# Designing a minibinder for the HK97 gp10 family phage protein from Flavonifractor plautii

Target sequence: MSLLERYQTMSAKLDAAIDSALEHEVAEVVKDIILEQAVSAVYSYPATAPAMSSRRKSDGGLGDRGNLSARVEAGHVLIVEDVAPLQGTDYGIALSDVVEHGLGNYRQPGPRPFLNRSETEAVSSGRAAAALLSGLARQGVTSSGFGVQKK

Starting binder: MKLSPSAMDPDIVIELRDKDGNKIIIKQGPDKTDKVEVYHYKGDEVEYYELTKDELKEFLKKQ

Computed backbone of the complex, before any changes:
Amino acid sequence: MSLLERYQTMSAKLDAAIDSALEHEVAEVVKDIILEQAVSAVYSYPATAPAMSSRRKSDGGLGDRGNLSARVEAGHVLIVEDVAPLQGTDYGIALSDVVEHGLGNYRQPGPRPFLNRSETEAVSSGRAAAALLSGLARQGVTSSGFGVQKK
Amino acid sequence: MKLSPSAMDPDIVIELRDKDGNKIIIKQGPDKTDKVEVYHYKGDEVEYYELTKDELKEFLKKQ
């Protein structure tokens, strides 16, 4: 097998393994982190926050894992979105957008960027990287075979 | 929210050996680039290339 053919085979295997790890192991860890951050950033606040968030926490709110949707786009990009609707409206605005950006009335807290905090936590905690490596290992790919080059 | 392997492990690479056993490390560039970074280790020296797909094919054919 030529060196070019070896590269093409390894590249195709790596691409497929990365996408699979992103869609499975990494997506599940990211969802876990998003739910943790929703509790920490949103539901732990006192009276001015609880009226909306506590009534729809795990049942259709930001604590409902069923509202987290994950997909992988070209270029190995994992996208995770919270599609919980804003209760009592047909604005097409997600509850997560209102909370993330502080789009409520004067009784709402300002921005509570739990999604941005989740992205930071997923990277800084090492949990996303561990999930990626676990998913690659499930596909028969180890980091030493496709892994890190550092001086 | 979005997450890519470069944010988690920025040095995901493919490691190859030329006919003399020298390492060739092919590092993908930024997630949206058409070029790859190539490190070809020859003893104490390292050769660096930034290659398009077609240039990489030609490079690997020569090794």
């Amino acid at each position: 097998m030529s060196l070019l053919e070896r590269y093409q085979t390894m590249s195709a295997k790596l691409d497929a393994a990365i996408d699979s790890a992103l869609e499975h192991e990494v997506a599940e860890v990211v969802k876990d982190i998003i739910l943790e951050q929703a509790v920490s950033a949103v539901y732990s606040y006192p009276a001015t926050a609880p009226a909306m968030s506590s009534r729809r926490k795990s049942d259709g709110g930001l604590g409902d894992r069923g509202n987290l949707s994950a997909r992988v786009e070209a270029g190995h990009v994992l996208i995770v979105e919270d599609v919980a609707p804003l209760q009592g409206t047909d604005y097409g605005i997600a509850l997560s957008d209102v909370v993330e950006h502080g789009l409520g009335n004067y009784r709402q807290p300002g921005p509570r960027p739990f999604l941005n905090r989740s992205e930071t936590e997923a990277v800084s905690s090492g949990r996303a990287a561990a999930a990626l490596l676990s998913g690659l290992a499930r596909q028969g790919v180890t980091s030493s075979g496709f892994g890190v080059q550092k001086k | 929210m979005k997450l890519s392997p470069s944010a988690m492990d920025p040095d995901i690479v493919i490691e190859l050996r030329d006919k003399d056993g020298n390492k060739i490390i092919i590092k993908q560039g930024p997630d949206k680039t058409d070029k790859v970074e190539v490190y070809h280790y020859k003893g104490d020296e390292v050769e660096y290339y930034e290659l398009t797909k077609d240039e990489l094919k030609e490079f690997l054919k020569k090794q």

All structures here come from modelling, and their effects on binding are computed, not measured.

## Arginine 17 to methionine

The binder's Arg17, in its second strand, grazes target Leu3. What affinity change is expected with methionine?

Prediction: None to speak of, so the starting design remains the baseline. Methionine is equally peripheral, suggesting the charge matters little.

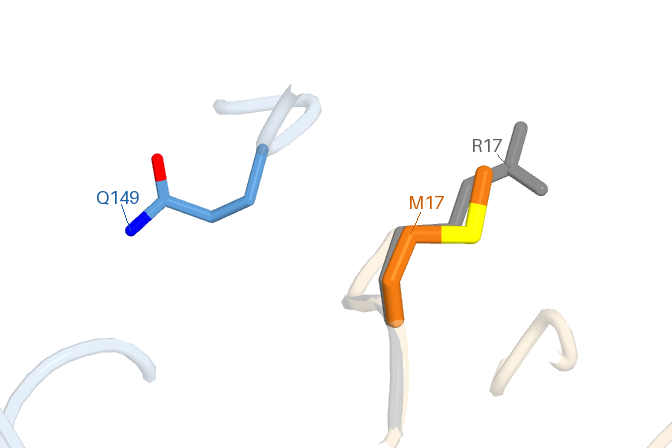
Arginine 17 to methionine near target Gln149, with the old binder overlaid on the new pose; old side chains are gray, new ones orange and target residues blue. Only one of the repeated predictions is pictured each time, with dashes for its possible hydrogen bonds; the discussion ignores those that don't recur across predictions.

## Arginine 17 to lysine

This replacement keeps the positive charge beside target Leu3. Would the variant bind any differently from the baseline?

Prediction: Essentially no differently. Lysine also only brushes Leu3, and contacts gained elsewhere bring no clear benefit.

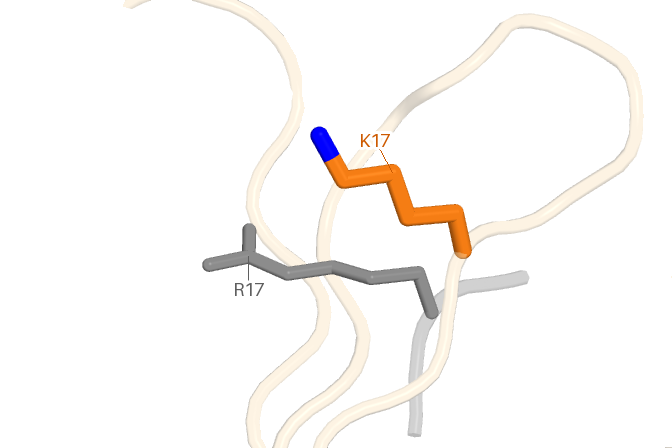
Arginine 17 to lysine, with no target residue close enough to show.

## Tyrosine 41 to tryptophan, glutamine 63 to alanine

Binder Tyr41 has no consistent target contact, while the terminal Gln63 rests against target Leu3. Do these replacements reduce affinity?

Prediction: No, it seems steady. Tryptophan finds no lasting partner and alanine keeps only a faint contact, so both positions look peripheral.

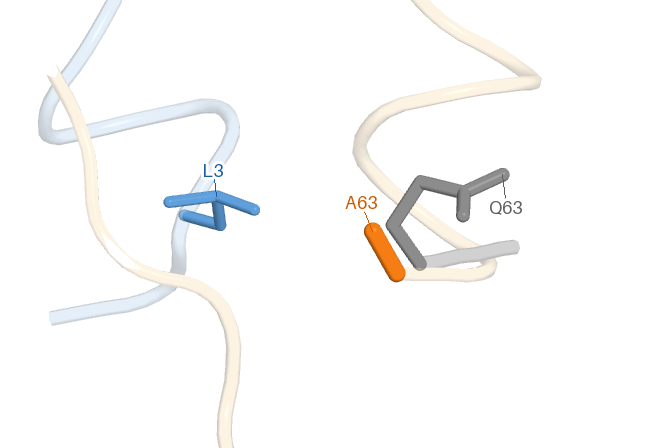
Glutamine 63 to alanine beside target Leu3.

## Isoleucine 12 to glutamine

Ile12, in the binder's second strand, lies against target Leu14. Would this variant bind better or worse than the baseline?

Prediction: Worse. Glutamine touches target Leu14 and Phe146, but the binder shifts and its Met8 loses target Ala128 and Ala129. A polar amide probably suits these hydrophobic surroundings poorly.

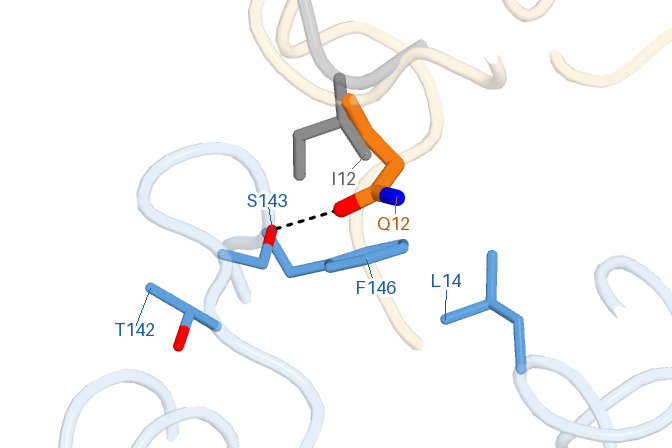
Isoleucine 12 to glutamine near target Leu14, Thr142, Ser143 and Phe146, with the old binder overlaid on the new pose.

## Alanine 7 to glutamine

Ala7, in a binder loop, just reaches target Val123. Does binding drop with glutamine?

Prediction: No, it climbs, and this variant becomes the baseline. Gln7 hydrogen-bonds to target Glu119. The gain may reflect a longer polar side chain's reach more than that particular bond.

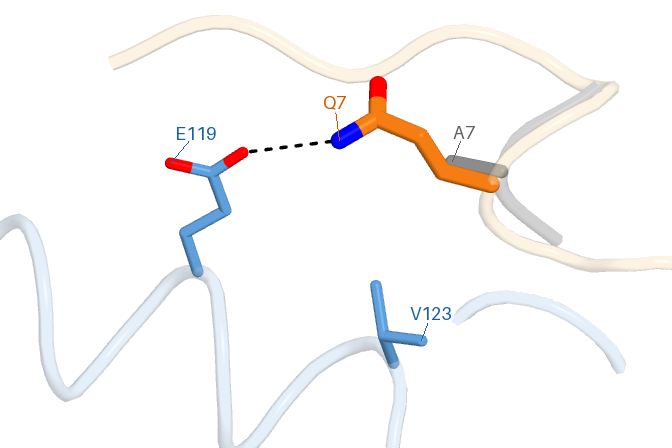
Alanine 7 to glutamine with target Glu119 and Val123.

## Methionine 1 to tyrosine, valine 13 to glutamine

Binder Met1 nestles among target Val30, Ile34, Ser118 and Glu119, while Val13 touches target Gln149. Their backbones pair with target Val80 and Gly147, respectively. What are these replacements likely to do to binding?

Prediction: Likely diminish it greatly. Both backbone pairings survive, and tyrosine adds hydrogen bonds to the Ser118 and Glu119 backbones, but the Ile34 and Gln149 contacts disappear. A rigid ring may fit poorly here, though either replacement could be responsible.

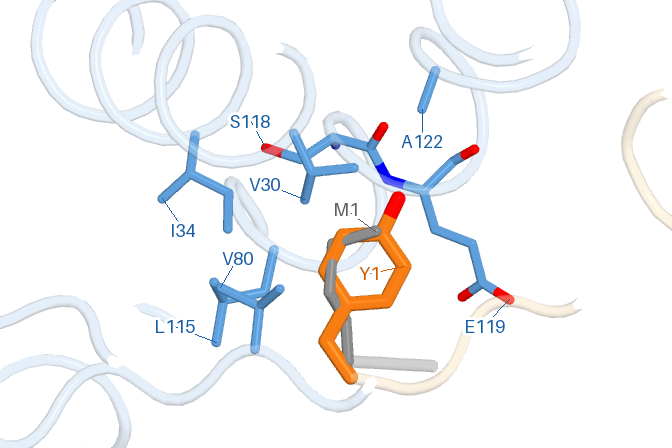
Methionine 1 to tyrosine among target Val30, Ile34, Val80, Ser118 and Glu119.

## Aspartate 11 to serine

Binder Asp11 pairs its backbone with target Gln149. What affinity change is expected with serine?

Prediction: None to speak of. Serine loses the pairing and only skims target Ser143 and Ser144; the contacts do not explain why this is tolerated.

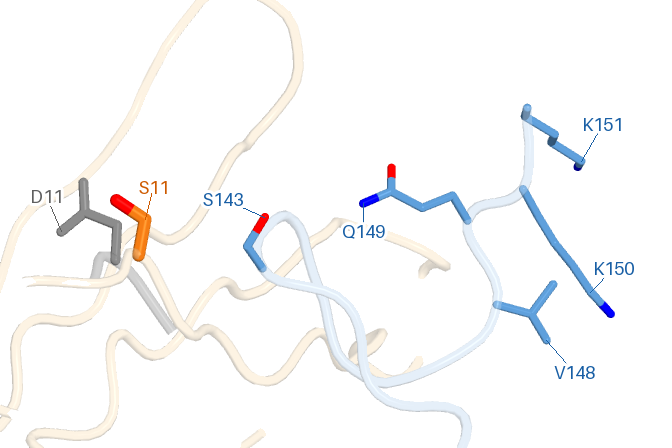
Aspartate 11 to serine near target Ser143 and Gln149.

## Leucine 3 to glutamate, methionine 8 to leucine

Binder Leu3 pairs its backbone with target Leu78, and Met8 leans on target Ala128, Ala129 and Leu132. Would this variant bind any differently from the baseline?

Prediction: Yes, more weakly. Those contacts persist and Leu8 adds target Val26, but binder Gln7 loses its hydrogen bond. Placing a charge in hydrophobic surroundings is a plausible cause, although the two replacements cannot be separated.

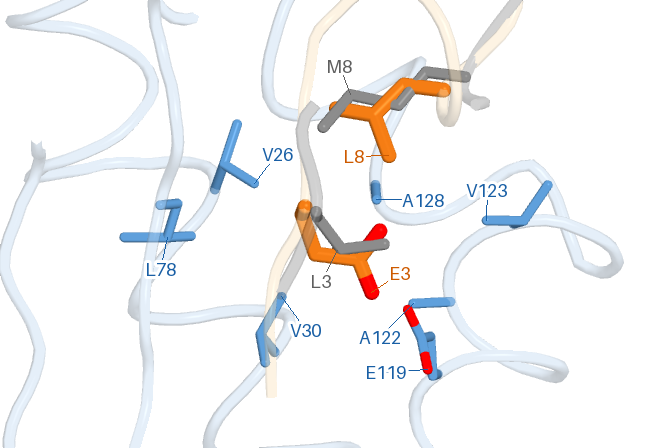
Leucine 3 to glutamate and methionine 8 to leucine near target Val26, Leu78, Glu119 and Ala128.

## Leucine 3 to isoleucine, aspartate 11 to glutamate

Binder Leu3 and Asp11 make backbone hydrogen bonds to target Leu78 and Gln149, respectively. Do these replacements reduce affinity?

Prediction: No, it seems to increase, and both enter the baseline. The backbone bonds remain, Ile3 now presses against target Leu78 and Val123, and Glu11 reaches target Lys151. Closer hydrophobic packing and the glutamate's extra length could each contribute.

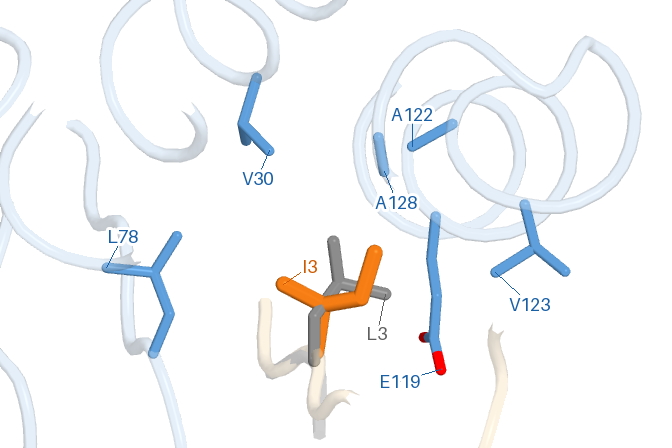
Leucine 3 to isoleucine with target Leu78 and Val123.

## Proline 10 to valine

Pro10, early in the binder's second strand, contacts target Leu133 and Val148. Would valine bind better or worse than the baseline?

Prediction: Better, so it is carried forward. Val10 lies along target Val148, Gln149 and Lys150, while the backbones of binder Met8 and Asp9 gain hydrogen bonds to target Lys150 and Lys151. Valine favors strands more than proline does, which probably lets the pairing extend.

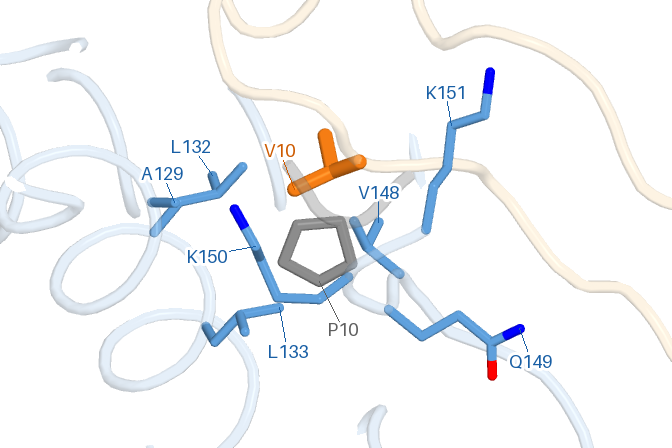
Proline 10 to valine near target Leu133, Val148, Gln149 and Lys150.

## Lysine 61 to glutamine

Lys61, in the binder's helix, touches target Leu4. Does binding drop with glutamine?

Prediction: No, it holds steady. Glutamine keeps the contact, which presumably needs no charge.

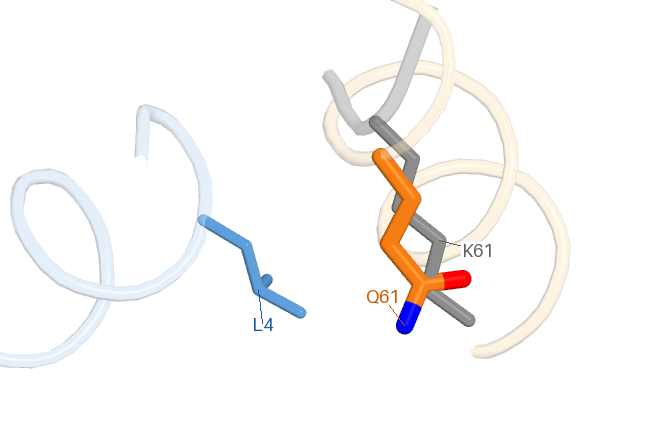
Lysine 61 to glutamine beside target Leu4.

## Leucine 16 to aspartate

Binder Leu16 sits against Leu3, Arg6 and Tyr7 of the target's first helix. What is aspartate likely to do to binding?

Prediction: Likely nothing. Asp16 retains Leu3, loses Tyr7 and forms a salt bridge with Arg6, which may offset the lost packing.

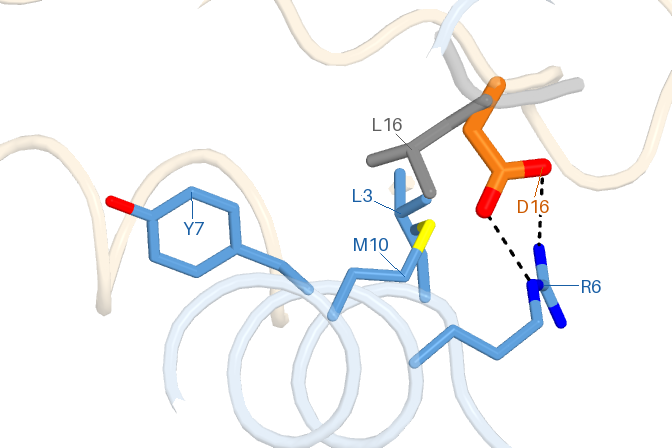
Leucine 16 to aspartate with target Leu3, Arg6, Tyr7 and Met10.

## Isoleucine 3 to threonine

Binder Ile3 contacts target Leu78 and Val123 and pairs with the Leu78 backbone. What affinity change is expected with threonine?

Prediction: A large decrease. The pose changes, leaving Thr3 loosely near target Glu81, Asp82, Ala94 and Asp97, and binder Met1 leaves its pocket. Threonine is branched like isoleucine but smaller and polar, so hydrophobic bulk appears to hold this strand in place.

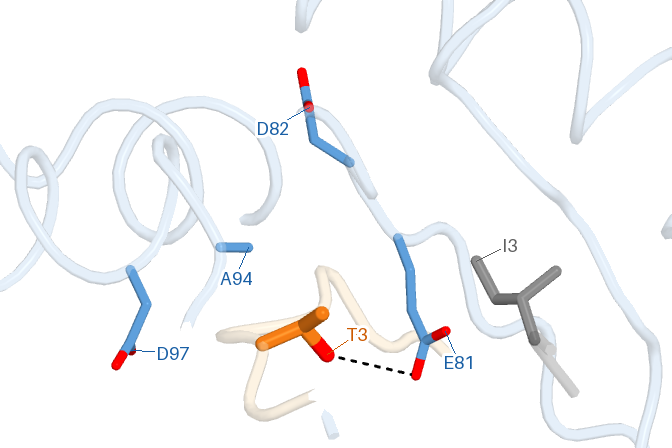
Isoleucine 3 to threonine near target Glu81, Asp82, Ala94 and Asp97, with the old binder overlaid on the new pose.

## Methionine 1 to phenylalanine

Binder Met1 occupies the pocket lined by target Val30, Ile34, Ser118 and Glu119. Would phenylalanine bind any differently from the baseline?

Prediction: Yes, far more weakly. The ring keeps these contacts and adds packing against target Val80, but binder Ile3 loses target Val123 and Gln7 loses its hydrogen bond. As with tyrosine, the ring may be too bulky or rigid for the strand to seat well.

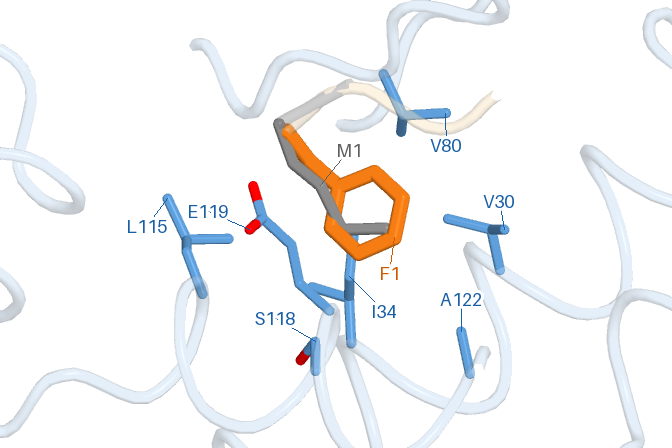
Methionine 1 to phenylalanine among target Val30, Ile34, Val80, Ser118 and Glu119.

## Glutamine 7 to glutamate

Binder Gln7 hydrogen-bonds to target Glu119. Does glutamate reduce affinity?

Prediction: No, it seems steady, even though the bond gives way to two neighboring negative charges. Side-chain length may matter more than that bond, but the contacts do not settle this.

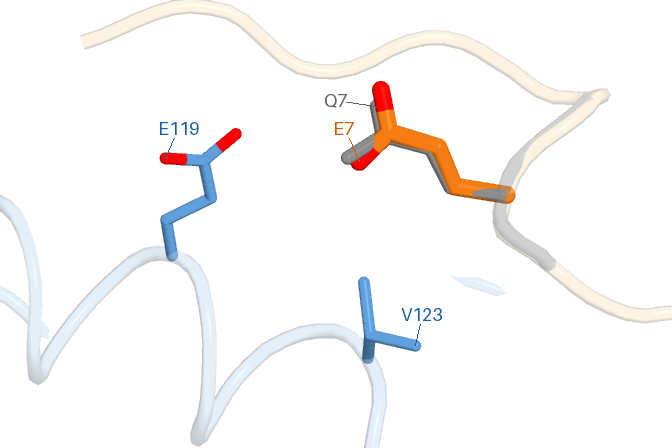
Glutamine 7 to glutamate with target Glu119 and Val123.

## Glutamate 11 to isoleucine

Binder Glu11 lies against target Gln149 and Lys151, bonding to Gln149 through both backbone and side chain. Would isoleucine bind better or worse than the baseline?

Prediction: Neither; about the same. Ile11 keeps the packing and backbone pairing, so the side-chain hydrogen bond looks dispensable.

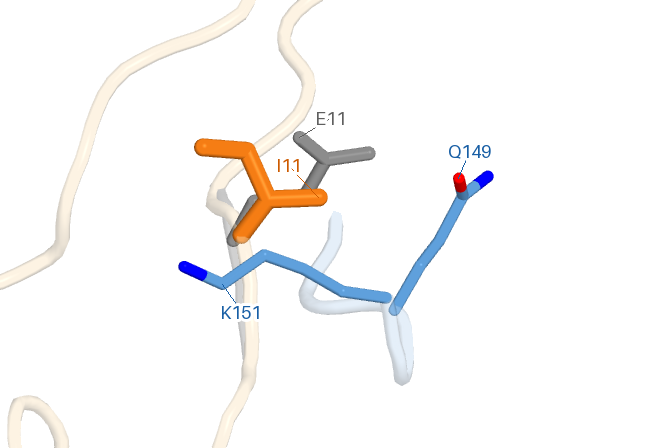
Glutamate 11 to isoleucine with target Gln149 and Lys151.

## Lysine 32 to phenylalanine

Lys32, in a binder loop, hydrogen-bonds to target Ser11 and forms a salt bridge with target Asp15. Does binding drop with phenylalanine?

Prediction: No, it holds steady. The ring rests on target Ser11, Asp15 and His76, perhaps compensating for the lost polar interactions.

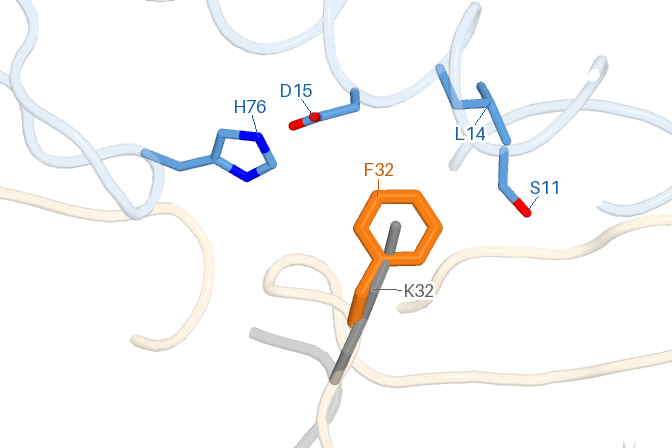
Lysine 32 to phenylalanine with target Ser11, Leu14, Asp15 and His76.

## Leucine 60 to isoleucine

Leu60, in the binder's helix, meets target Leu3, Leu4 and Tyr7. What is isoleucine likely to do to binding?

Prediction: Likely nothing. The same contacts remain, suggesting this hydrophobic patch accepts either shape.

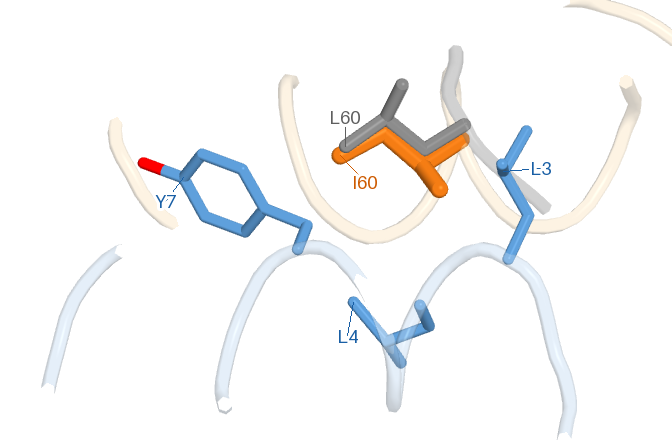
Leucine 60 to isoleucine with target Leu3, Leu4 and Tyr7.

## Glutamate 15 to alanine

Binder Glu15 lies over target Gly145 and pairs with its backbone. What affinity change is expected with alanine?

Prediction: None to speak of. The packing goes but the backbone bond stays, and that is probably this position's main contribution.

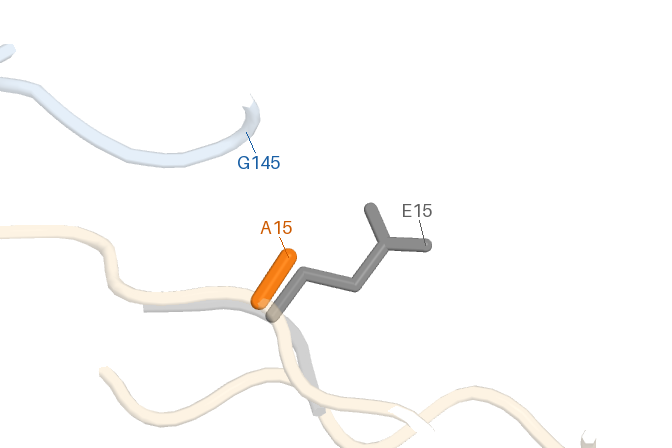
Glutamate 15 to alanine beside target Gly145.

## The resulting design

The best design carries leucine 3 to isoleucine, alanine 7 to glutamine, proline 10 to valine and aspartate 11 to glutamate. It is predicted to bind far better than the starting design, with a confidently modelled interface.

Final binder: MKISPSQMDVEIVIELRDKDGNKIIIKQGPDKTDKVEVYHYKGDEVEYYELTKDELKEFLKKQ

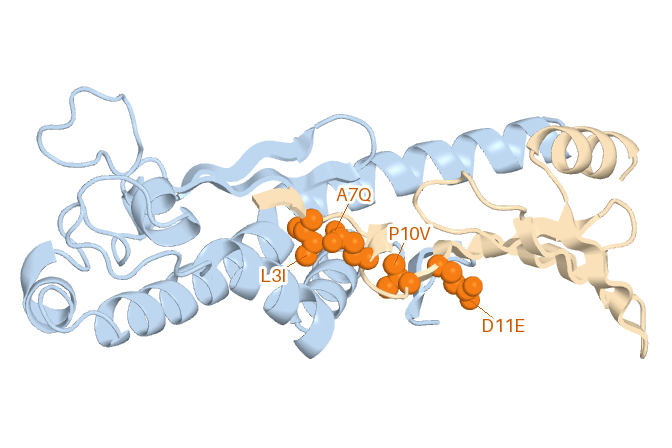
The final complex, with the target pale blue, the binder pale orange and the changed side chains as orange spheres.

## What the predictions favor

The predictions favor a binder that pairs with two target strands. The first binder strand runs along target Leu78 to Val80, with flexible methionine at position 1 and hydrophobic isoleucine at position 3. The second follows target Gly145 to Lys151, helped by strand-forming valine at position 10 and hydrophobic isoleucine at position 12. Between them, a long polar side chain at position 7 is favored over alanine.

Binder Ile14, Leu16 and Leu60 cover the target's first helix, where position 60 also accepts isoleucine and position 16 tolerates aspartate beside target Arg6. Binder positions 11, 15, 17, 32 and 61 tolerate the single replacements tried.

The models argue against aromatic rings at binder position 1 and polar side chains at positions 3 and 12, even when those replacements bring new contacts.